Client: This site is mostly β-strand, with aliphatic and aromatic side chains among charged ones. How does a small protein cover the greasy parts without stranding polar groups away from water? The target is a DUF7483 domain-containing protein from a Gracilibacteria bacterium.

Target sequence: MVAYTATANPNRRISHGMGVVPELIINKQRSVGSGWQTYSASLGRSAFLSLNSTVAVNTSFTNIWGISDPTTMDFGVDETNLLTNGATQISYLFATKANISKVGSYTGNG

Starting 63-residue minibinder: SLTRKVKMDLKPELASDGKTTILTVTLTDDEGNRATMTLTLKGDDLSVTFKREKGDIEVPPNI

The predicted pose of the binder on its target:
């Protein structure tokens, strides 16, 4: 997981240290009333799901997760449209990982 | 190495307490392999369980 404070940057990059591309990111704003804002590689950078509301995917904001895809080193957030300025954030990041020494590797959407 | 596409199907449900979200993530690939990751989200707490239903799909633990 990673922690950061929102700075009202519409194209913020957050380092994550996983060494693989995240395929699912679940972000929670602390100290403010917000849902669990969710990125999925299958939904893409311009969609998010709020997990404490009705199930509709929100596609109203282009590049809500940045102007570039998540990488092995970081991921993007449009803090202006997704986050409360000055609020602390925590993100849980998930990927499936190929095991080089085993049969049965996989790669997520990229 | 063969690249297998893994499809993630997300099914959020609100528990009857109105405060706990259960996110069921179904992971499937082109070869019929399947795993289920269940996330329980309450307040600031997240818990994760992972069950490999069929085959060899792996999800690293959350760090």
């Amino acid at each position: 997981m990673v922690a950061y404070t929102a700075t009202a940057n519409p194209n913020r990059r957050i380092s994550h240290g996983m060494g693989v591309v995240p395929e699912l990111i679940i972000n929670k704003q602390r100290s403010v009333g917000s849902g669990w804002q969710t990125y999925s590689a299958s939904l893409g950078r311009s969609a998010f799901l709020s997990l404490n509301s009705t199930v509709a995917v929100n596609t109203s904001f282009t590049n809500i997760w940045g102007i570039s895809d998540p990488t092995t080193m970081d991921f993007g957030v449009d803090e202006t449209n997704l986050l409360t300025n000055g609020a602390t954030q925590i993100s849980y990041l998930f990927a499936t990982k190929a095991n080089i020494s085993k049969v049965g590797s996989y790669t997520g959407n990229g | 190495s063969l690249t297998r596409k893994v499809k993630m199907d997300l099914k959020p449900e609100l528990a009857s307490d109105g405060k706990t979200t259960i996110l069921t993530v179904t992971l499937t690939d082109d070869e019929g392999n399947r795993a289920t990751m269940t996330l329980t989200l309450k307040g600031d707490d997240l818990s994760v369980t992972f069950k490999r239903e069929k085959g060899d799909i792996e999800v690293p633990p959350n760090i």

Consultant: Every structure and binding effect here is computed, not measured. Each mutant is built on, and compared with, the running best. Residues belong to the binder unless I assign them to the target.

Client: Evaluate Glu31→Asp + Leu41→Phe: better binder, worse, or equivalent? Loop residue Glu31 has no steady contact; Leu41, in strand 3, touches target Trp36 and Leu51.

Consultant: Predicted equivalent, so the starting design stays. The pose shifts, Phe41 also reaches target Ile26, and Leu14 meets target Ser53. A ring evidently fits, but extra contacts need not bring a gain.

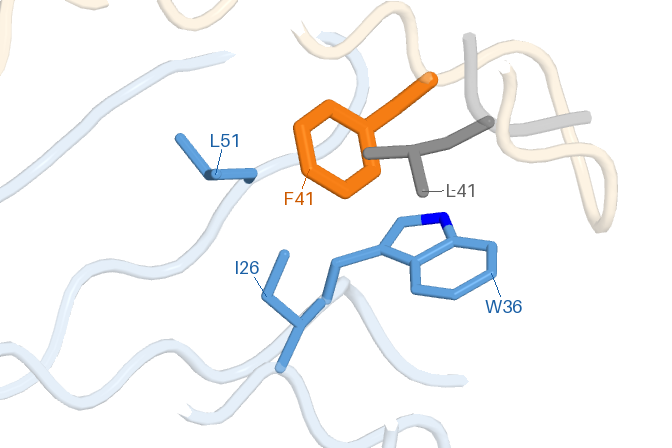
Leu41→Phe beside target Ile26, Trp36 and Leu51, with the old side chain gray, the new one orange and target residues blue. Throughout, dashed lines are the polar contacts of just the one model drawn; the text follows the consensus of the predictions, so the two can differ.

Client: Which way does Leu23→Phe + Val59→Ile shift affinity? Leu23, in strand 2, rests against target Leu51; Val59, in strand 5, grazes target Ala95 and Thr96.

Consultant: Downward, by prediction. No reliable binding arrangement emerges. Both substitutions add bulk, so either might crowd the interface.

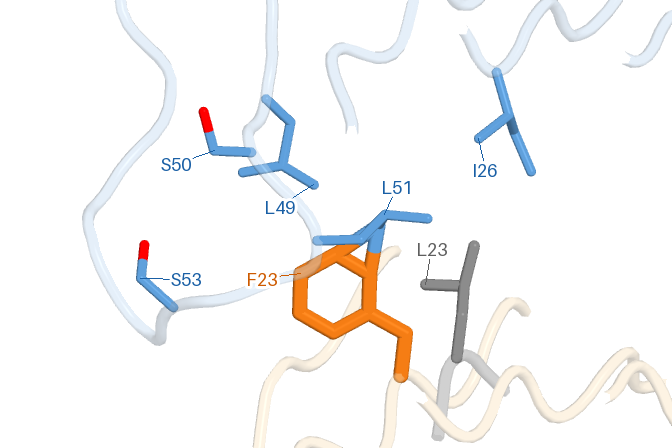
Leu23→Phe with target Ile26, Leu49 and Leu51.

Client: Should Arg4→Leu go into affinity maturation? This loop arginine lies against target Gly104.

Consultant: No; it is predicted to undermine binding, and the binder's placement becomes uncertain. Arginine's reach or charge may matter, though that contact hardly explains the loss.

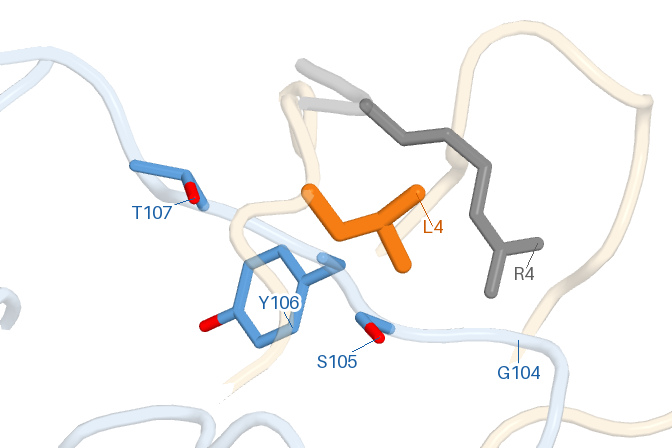
Arg4→Leu, overlaid on the earlier pose, near target Gly104 and Tyr106.

Client: Evaluate Arg4→Gln + Leu23→Ile + Asp44→Glu. Arg4 touches target Gly104, Leu23 touches target Leu51, and loop residue Asp44 forms a salt bridge with target Lys28.

Consultant: A worse binder, as modelled, with no dependable pose. Lost charge, altered branching or a longer acid could each be responsible.

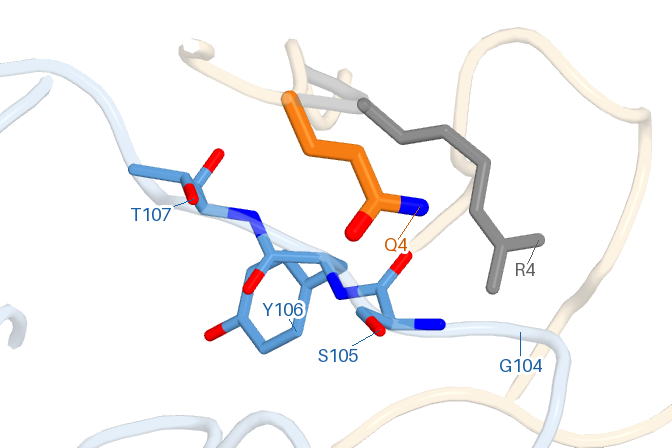
Arg4→Gln, overlaid on the earlier pose, near target Gly104 and Tyr106.

Client: Predict the direction for Thr21→Pro + Thr26→Ile + Leu41→Phe. In strand 2, Thr21 hydrogen-bonds to the backbone of target Leu51, and Thr26 has no steady contact. Leu41 touches target Trp36 and Leu51.

Consultant: Upward; predicted affinity rises, and this becomes the running best. In a shifted pose, Pro21 nestles against target Leu51 and Asn52, Phe41 adds target Ile26, and Pro12 reaches target Leu49. The new isoleucine makes no steady contact. Proline's rigid ring may suit this patch, but no substitution is isolated.

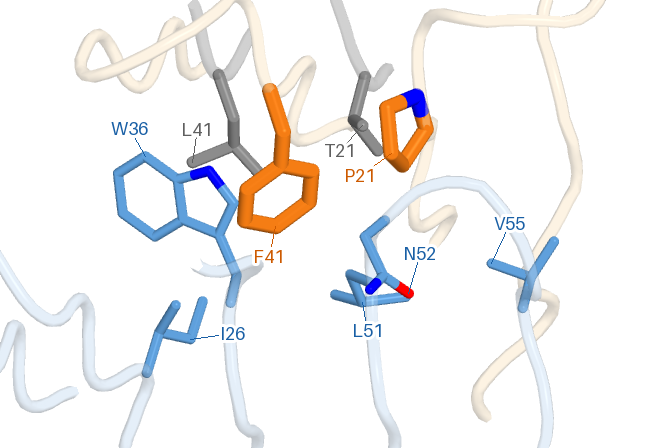
Leu41→Phe and Thr21→Pro with target Ile26, Trp36, Leu51 and Asn52.

Client: Does Leu10→His belong in the maturation round? Leu10, in strand 1, contacts target Leu43.

Consultant: No; predicted binding suffers badly, and no credible pose remains. A polar ring is probably a poor partner for the target's leucine.

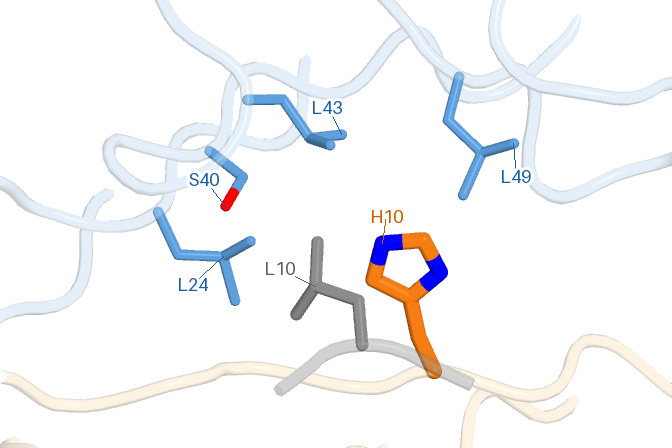
Leu10→His with target Leu24, Leu43 and Leu49.

Client: Is Met37→Phe better, worse or equivalent? Met37, in strand 3, leans on target Phe94.

Consultant: Worse in the prediction, which no longer settles on a complex. Flexible methionine may fit around the target's ring where rigid phenylalanine cannot.

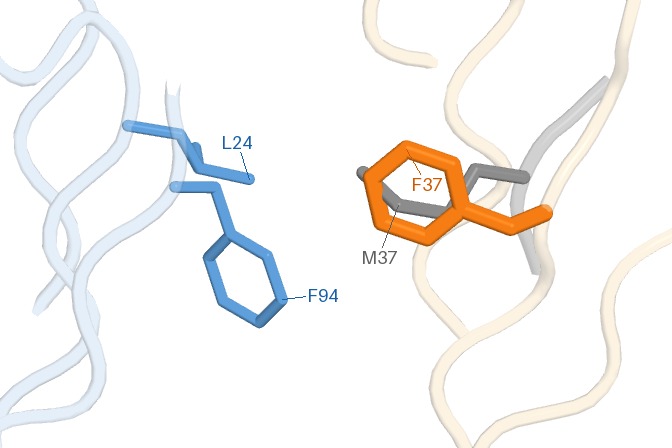
Met37→Phe with target Leu24 and Phe94.

Client: Where does Met37→Ile + Pro61→Thr move affinity? Met37 touches target Phe94; Pro61, in strand 5, has no steady partner.

Consultant: Computed affinity drops, and the pose is doubtful. That fits a need for a flexible, unbranched residue at 37, although losing proline could also be the cause.

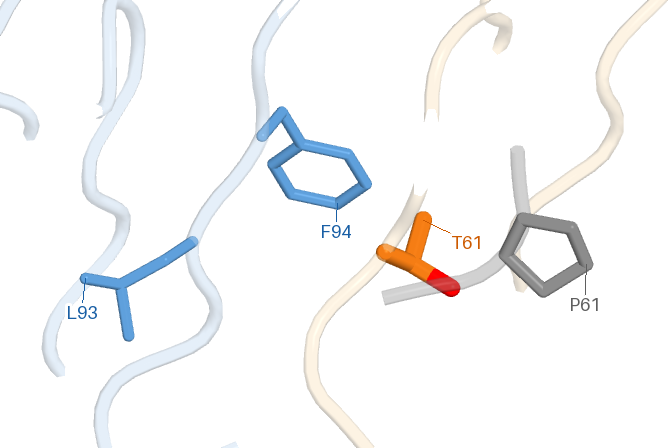
Pro61→Thr with target Leu93 and Phe94.

Client: Should Pro21→Leu be included? Pro21 sits against target Leu51 and Asn52.

Consultant: No; it is expected to weaken binding sharply, with no trustworthy placement. Hydrophobicity alone seems insufficient here; proline's compactness or backbone restraint may count.

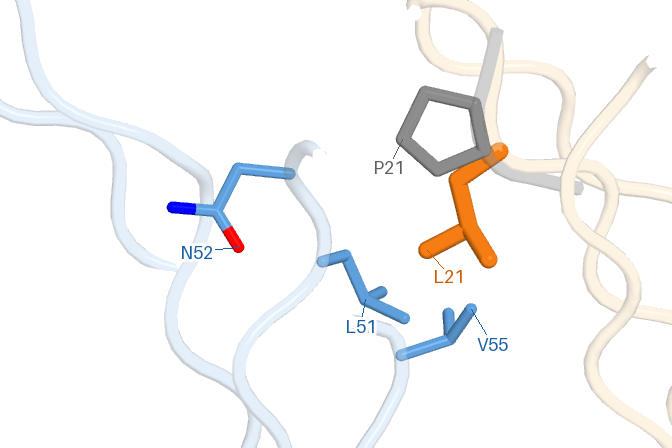
Pro21→Leu, overlaid on the earlier pose, with target Leu51, Asn52 and Val55.

Client: Evaluate Met8→Arg + Leu10→Tyr. These strand 1 residues touch target Glu23 and Leu43, respectively.

Consultant: A far worse binder, by prediction, with an unresolved pose. Arginine might have paired with the glutamate, but any benefit is hidden. Tyrosine may repeat histidine's problem, a polar ring facing leucine.

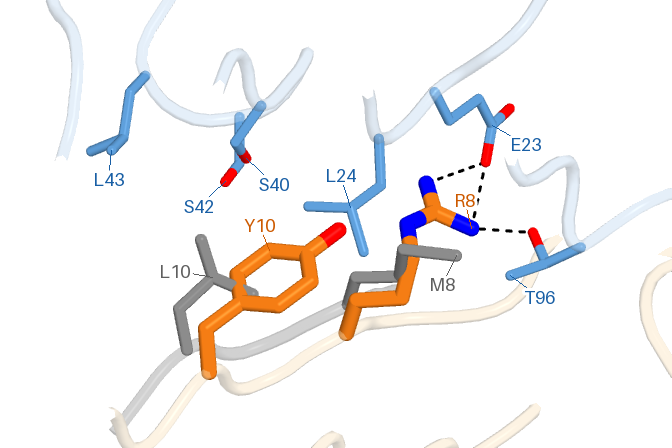
Met8→Arg and Leu10→Tyr with target Glu23, Leu24 and Leu43.

Client: Which direction for Pro21→Met, again at the contact with target Leu51 and Asn52?

Consultant: Downward in the model, though less steeply than with leucine. The pose is again uncertain. Even an adaptable chain apparently cannot replace proline's shape.

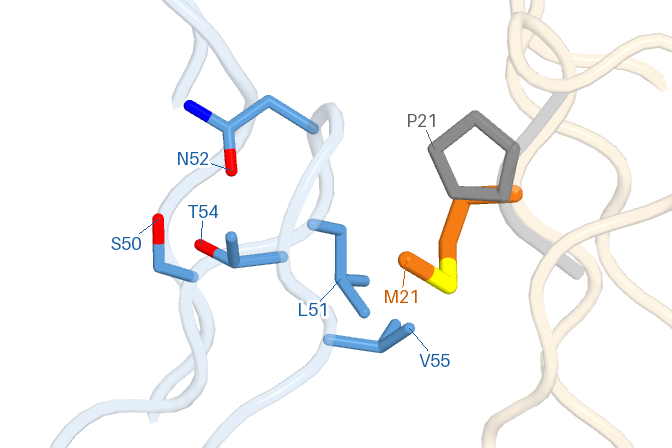
Pro21→Met, overlaid on the earlier pose, with target Leu51, Asn52 and Val55.

Client: Would you advance Leu10→Thr, at the contact with target Leu43?

Consultant: No; predicted binding weakens. Thr10 holds no steady contact. Ile63 gains target Tyr92, but Leu39 loses target Ile26, and Glu58 loses its backbone hydrogen bond with target Lys97. Threonine is probably too short and polar to anchor this strand.

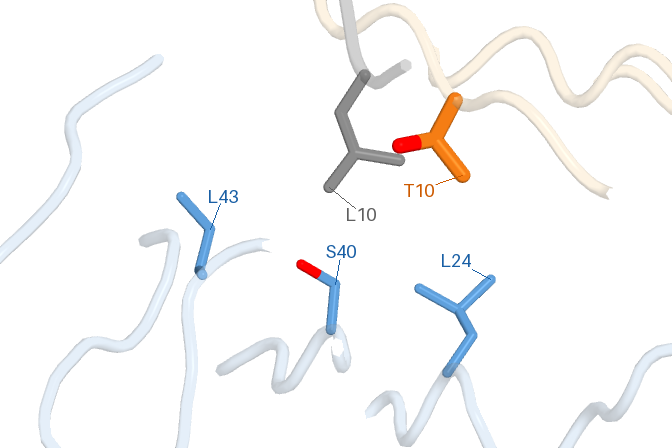
Leu10→Thr with target Leu24, Ser40 and Leu43.

Client: Evaluate Pro60→Ile. In the running best, this strand 5 proline only brushes target Ala95.

Consultant: A far better binder, as computed, and the new running best. Ile60 contacts target Val20, Ala95 and Lys97, and forms a backbone hydrogen bond with that alanine. Pro61 gains target Phe94, while Met8 gains target Leu24 and a backbone hydrogen bond to target Ser42. Proline lacks an amide hydrogen; isoleucine supplies one and favors extended strands, which probably improves pairing with the target.

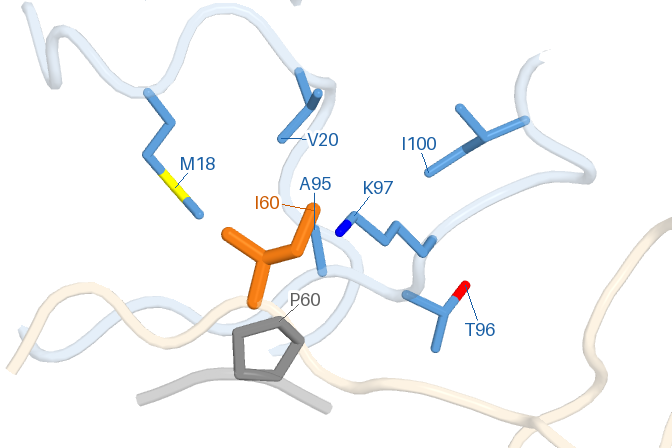
Pro60→Ile with target Val20, Ala95 and Lys97.

Client: Predict the shift for Thr3→Ala + Met8→Ala + Asn62→Gly. Loop residue Thr3 has no steady contact. Met8 touches target Glu23 and Leu24 and bonds to target Ser42. Asn62, in strand 5, hydrogen-bonds to target Met1, His16 and Leu93 and touches target Met18.

Consultant: Downward; modelled affinity falls. Backbone bonds to target Ser42, Met1 and Leu93 survive, but the side-chain contacts at 8 and 62 vanish. Ile60 and Ile63 also lose packing, though Leu27 gains target Thr96. Backbone pairing probably needs side-chain support.

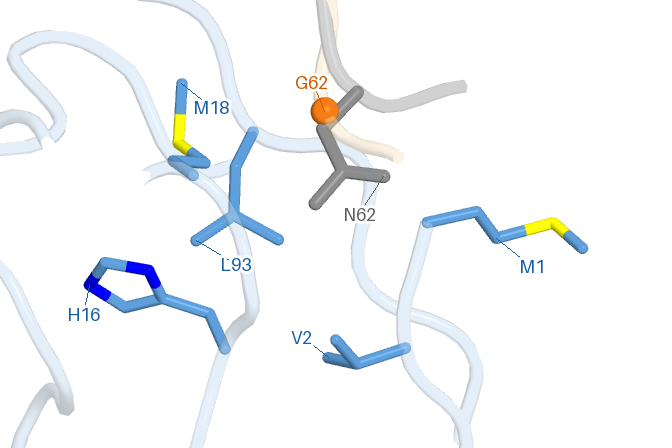
Asn62→Gly with target Met1, His16, Met18 and Leu93.

Client: Should Leu2→Phe + Met8→Tyr + Asp30→Leu go forward? Loop residues Leu2 and Asp30 lack steady contacts; Met8 lies against target Glu23 and Leu24.

Consultant: No; it is predicted to reduce binding. Yet Tyr8 keeps methionine's contacts and adds a hydrogen bond to target Glu23, Phe2 skims target Asn99 through Ser101, and Leu10 gains target Leu49. Ile60 loses its packing against target Ala95, but the contacts leave the decline largely unexplained.

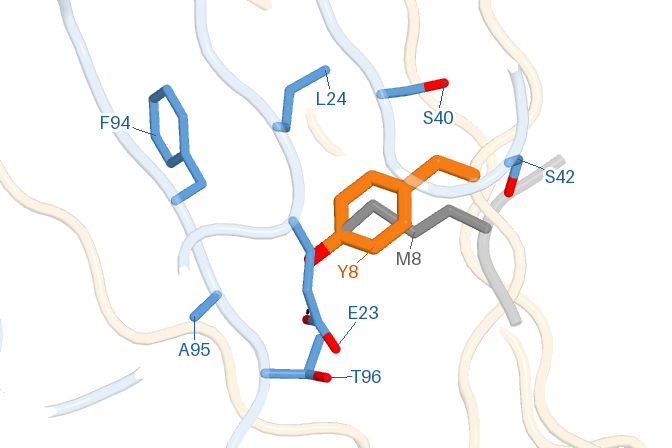
Met8→Tyr with target Glu23, Leu24 and Ser42.

Client: Evaluate Leu10→Gly + Glu13→Phe + Pro21→Tyr. Leu10 now touches target Leu24, Ser40 and Leu43; Glu13, in strand 1, grazes target Val55; Pro21 meets target Leu51 and Asn52.

Consultant: Far worse, by prediction, with no convincing complex. Leu10 and Pro21 each appear sensitive alone, so we learn little about Phe13.

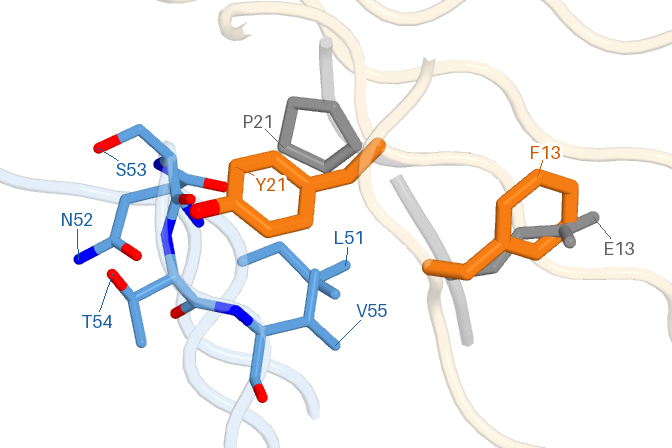
Pro21→Tyr and Glu13→Phe, overlaid on the earlier pose, with target Leu51, Asn52 and Val55.

Client: Which way does Thr3→Ser + Phe41→Trp take affinity? Thr3 has no steady partner; Phe41 touches target Ile26, Trp36 and Leu51.

Consultant: Upward in the prediction, making this the running best. Trp41 keeps target Ile26 and Trp36 and exchanges target Leu51 for Tyr92. Pro21 gains target Trp36, Leu14 gains target Asn52, and Asp44's backbone bonds to target Tyr92, while Met8 loses target Glu23. The broader ring plausibly suits this aromatic patch, but Ser3, though without steady contact, may contribute.

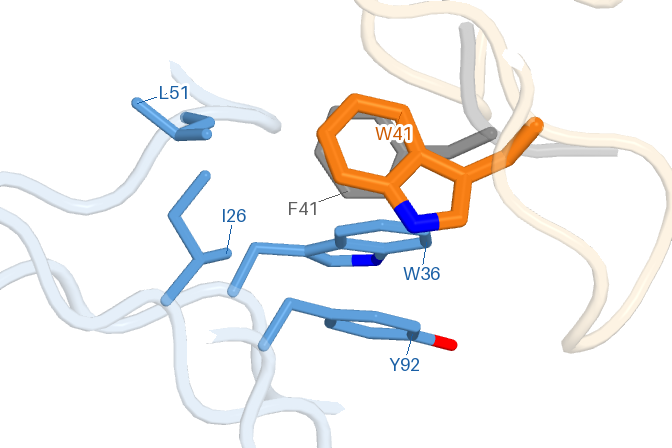
Phe41→Trp, with the old binder overlaid on the new pose, beside target Ile26, Trp36, Leu51 and Tyr92.

Client: Should Leu2→Ser go into maturation? Leu2 has no steady target contact.

Consultant: Optional; predicted binding is about the same, and the running best stands. Ser2 likewise lacks a partner, so this position probably contributes little, although Asp56 now meets target Asn99.

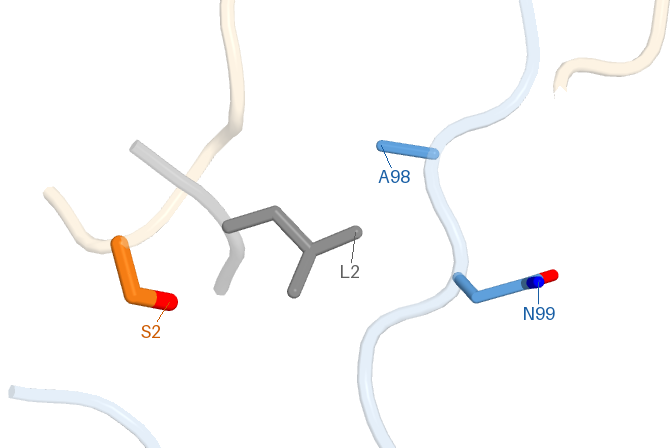
Leu2→Ser near target Ala98 and Asn99.

Client: Which design is best overall?

Consultant: The one carrying Thr3→Ser + Thr21→Pro + Thr26→Ile + Leu41→Trp + Pro60→Ile. It is predicted to bind far better than the start, with a confidently modelled interface.

Final sequence: SLSRKVKMDLKPELASDGKTPILTVILTDDEGNRATMTLTWKGDDLSVTFKREKGDIEVIPNI

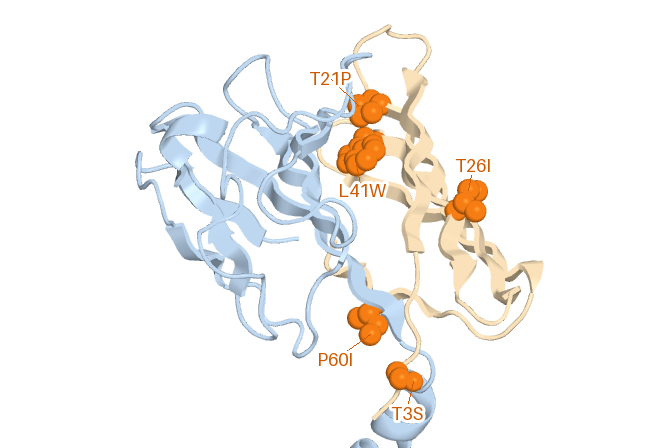
The final complex, with the target pale blue, the binder pale orange and side chains that differ from the start as orange spheres.

Client: What does this target want from a binder?

Consultant: The predictions favor hydrophobic coverage alongside backbone pairing with the target's strand from Leu93 to Lys97. The clearest gain is isoleucine at 60, offering both a backbone amide and nonpolar packing. Asn62 adds hydrogen bonds nearby.

They also favor leucine at 10 against target Leu24 and Leu49, compact proline at 21 against target Trp36 and Leu51, and flexible methionine at 37 on target Phe94. With less direct evidence, they support tryptophan at 41 among target Ile26, Trp36 and Tyr92, and retaining Met8, Leu23 and Asp44, which forms salt bridges with target Lys28 and Arg30.

They disfavor proline at 60, polar residues at 10, longer side chains at 21, phenylalanine at 37, leucine in place of Arg4, and stripping the side chains from 8 and 62 together.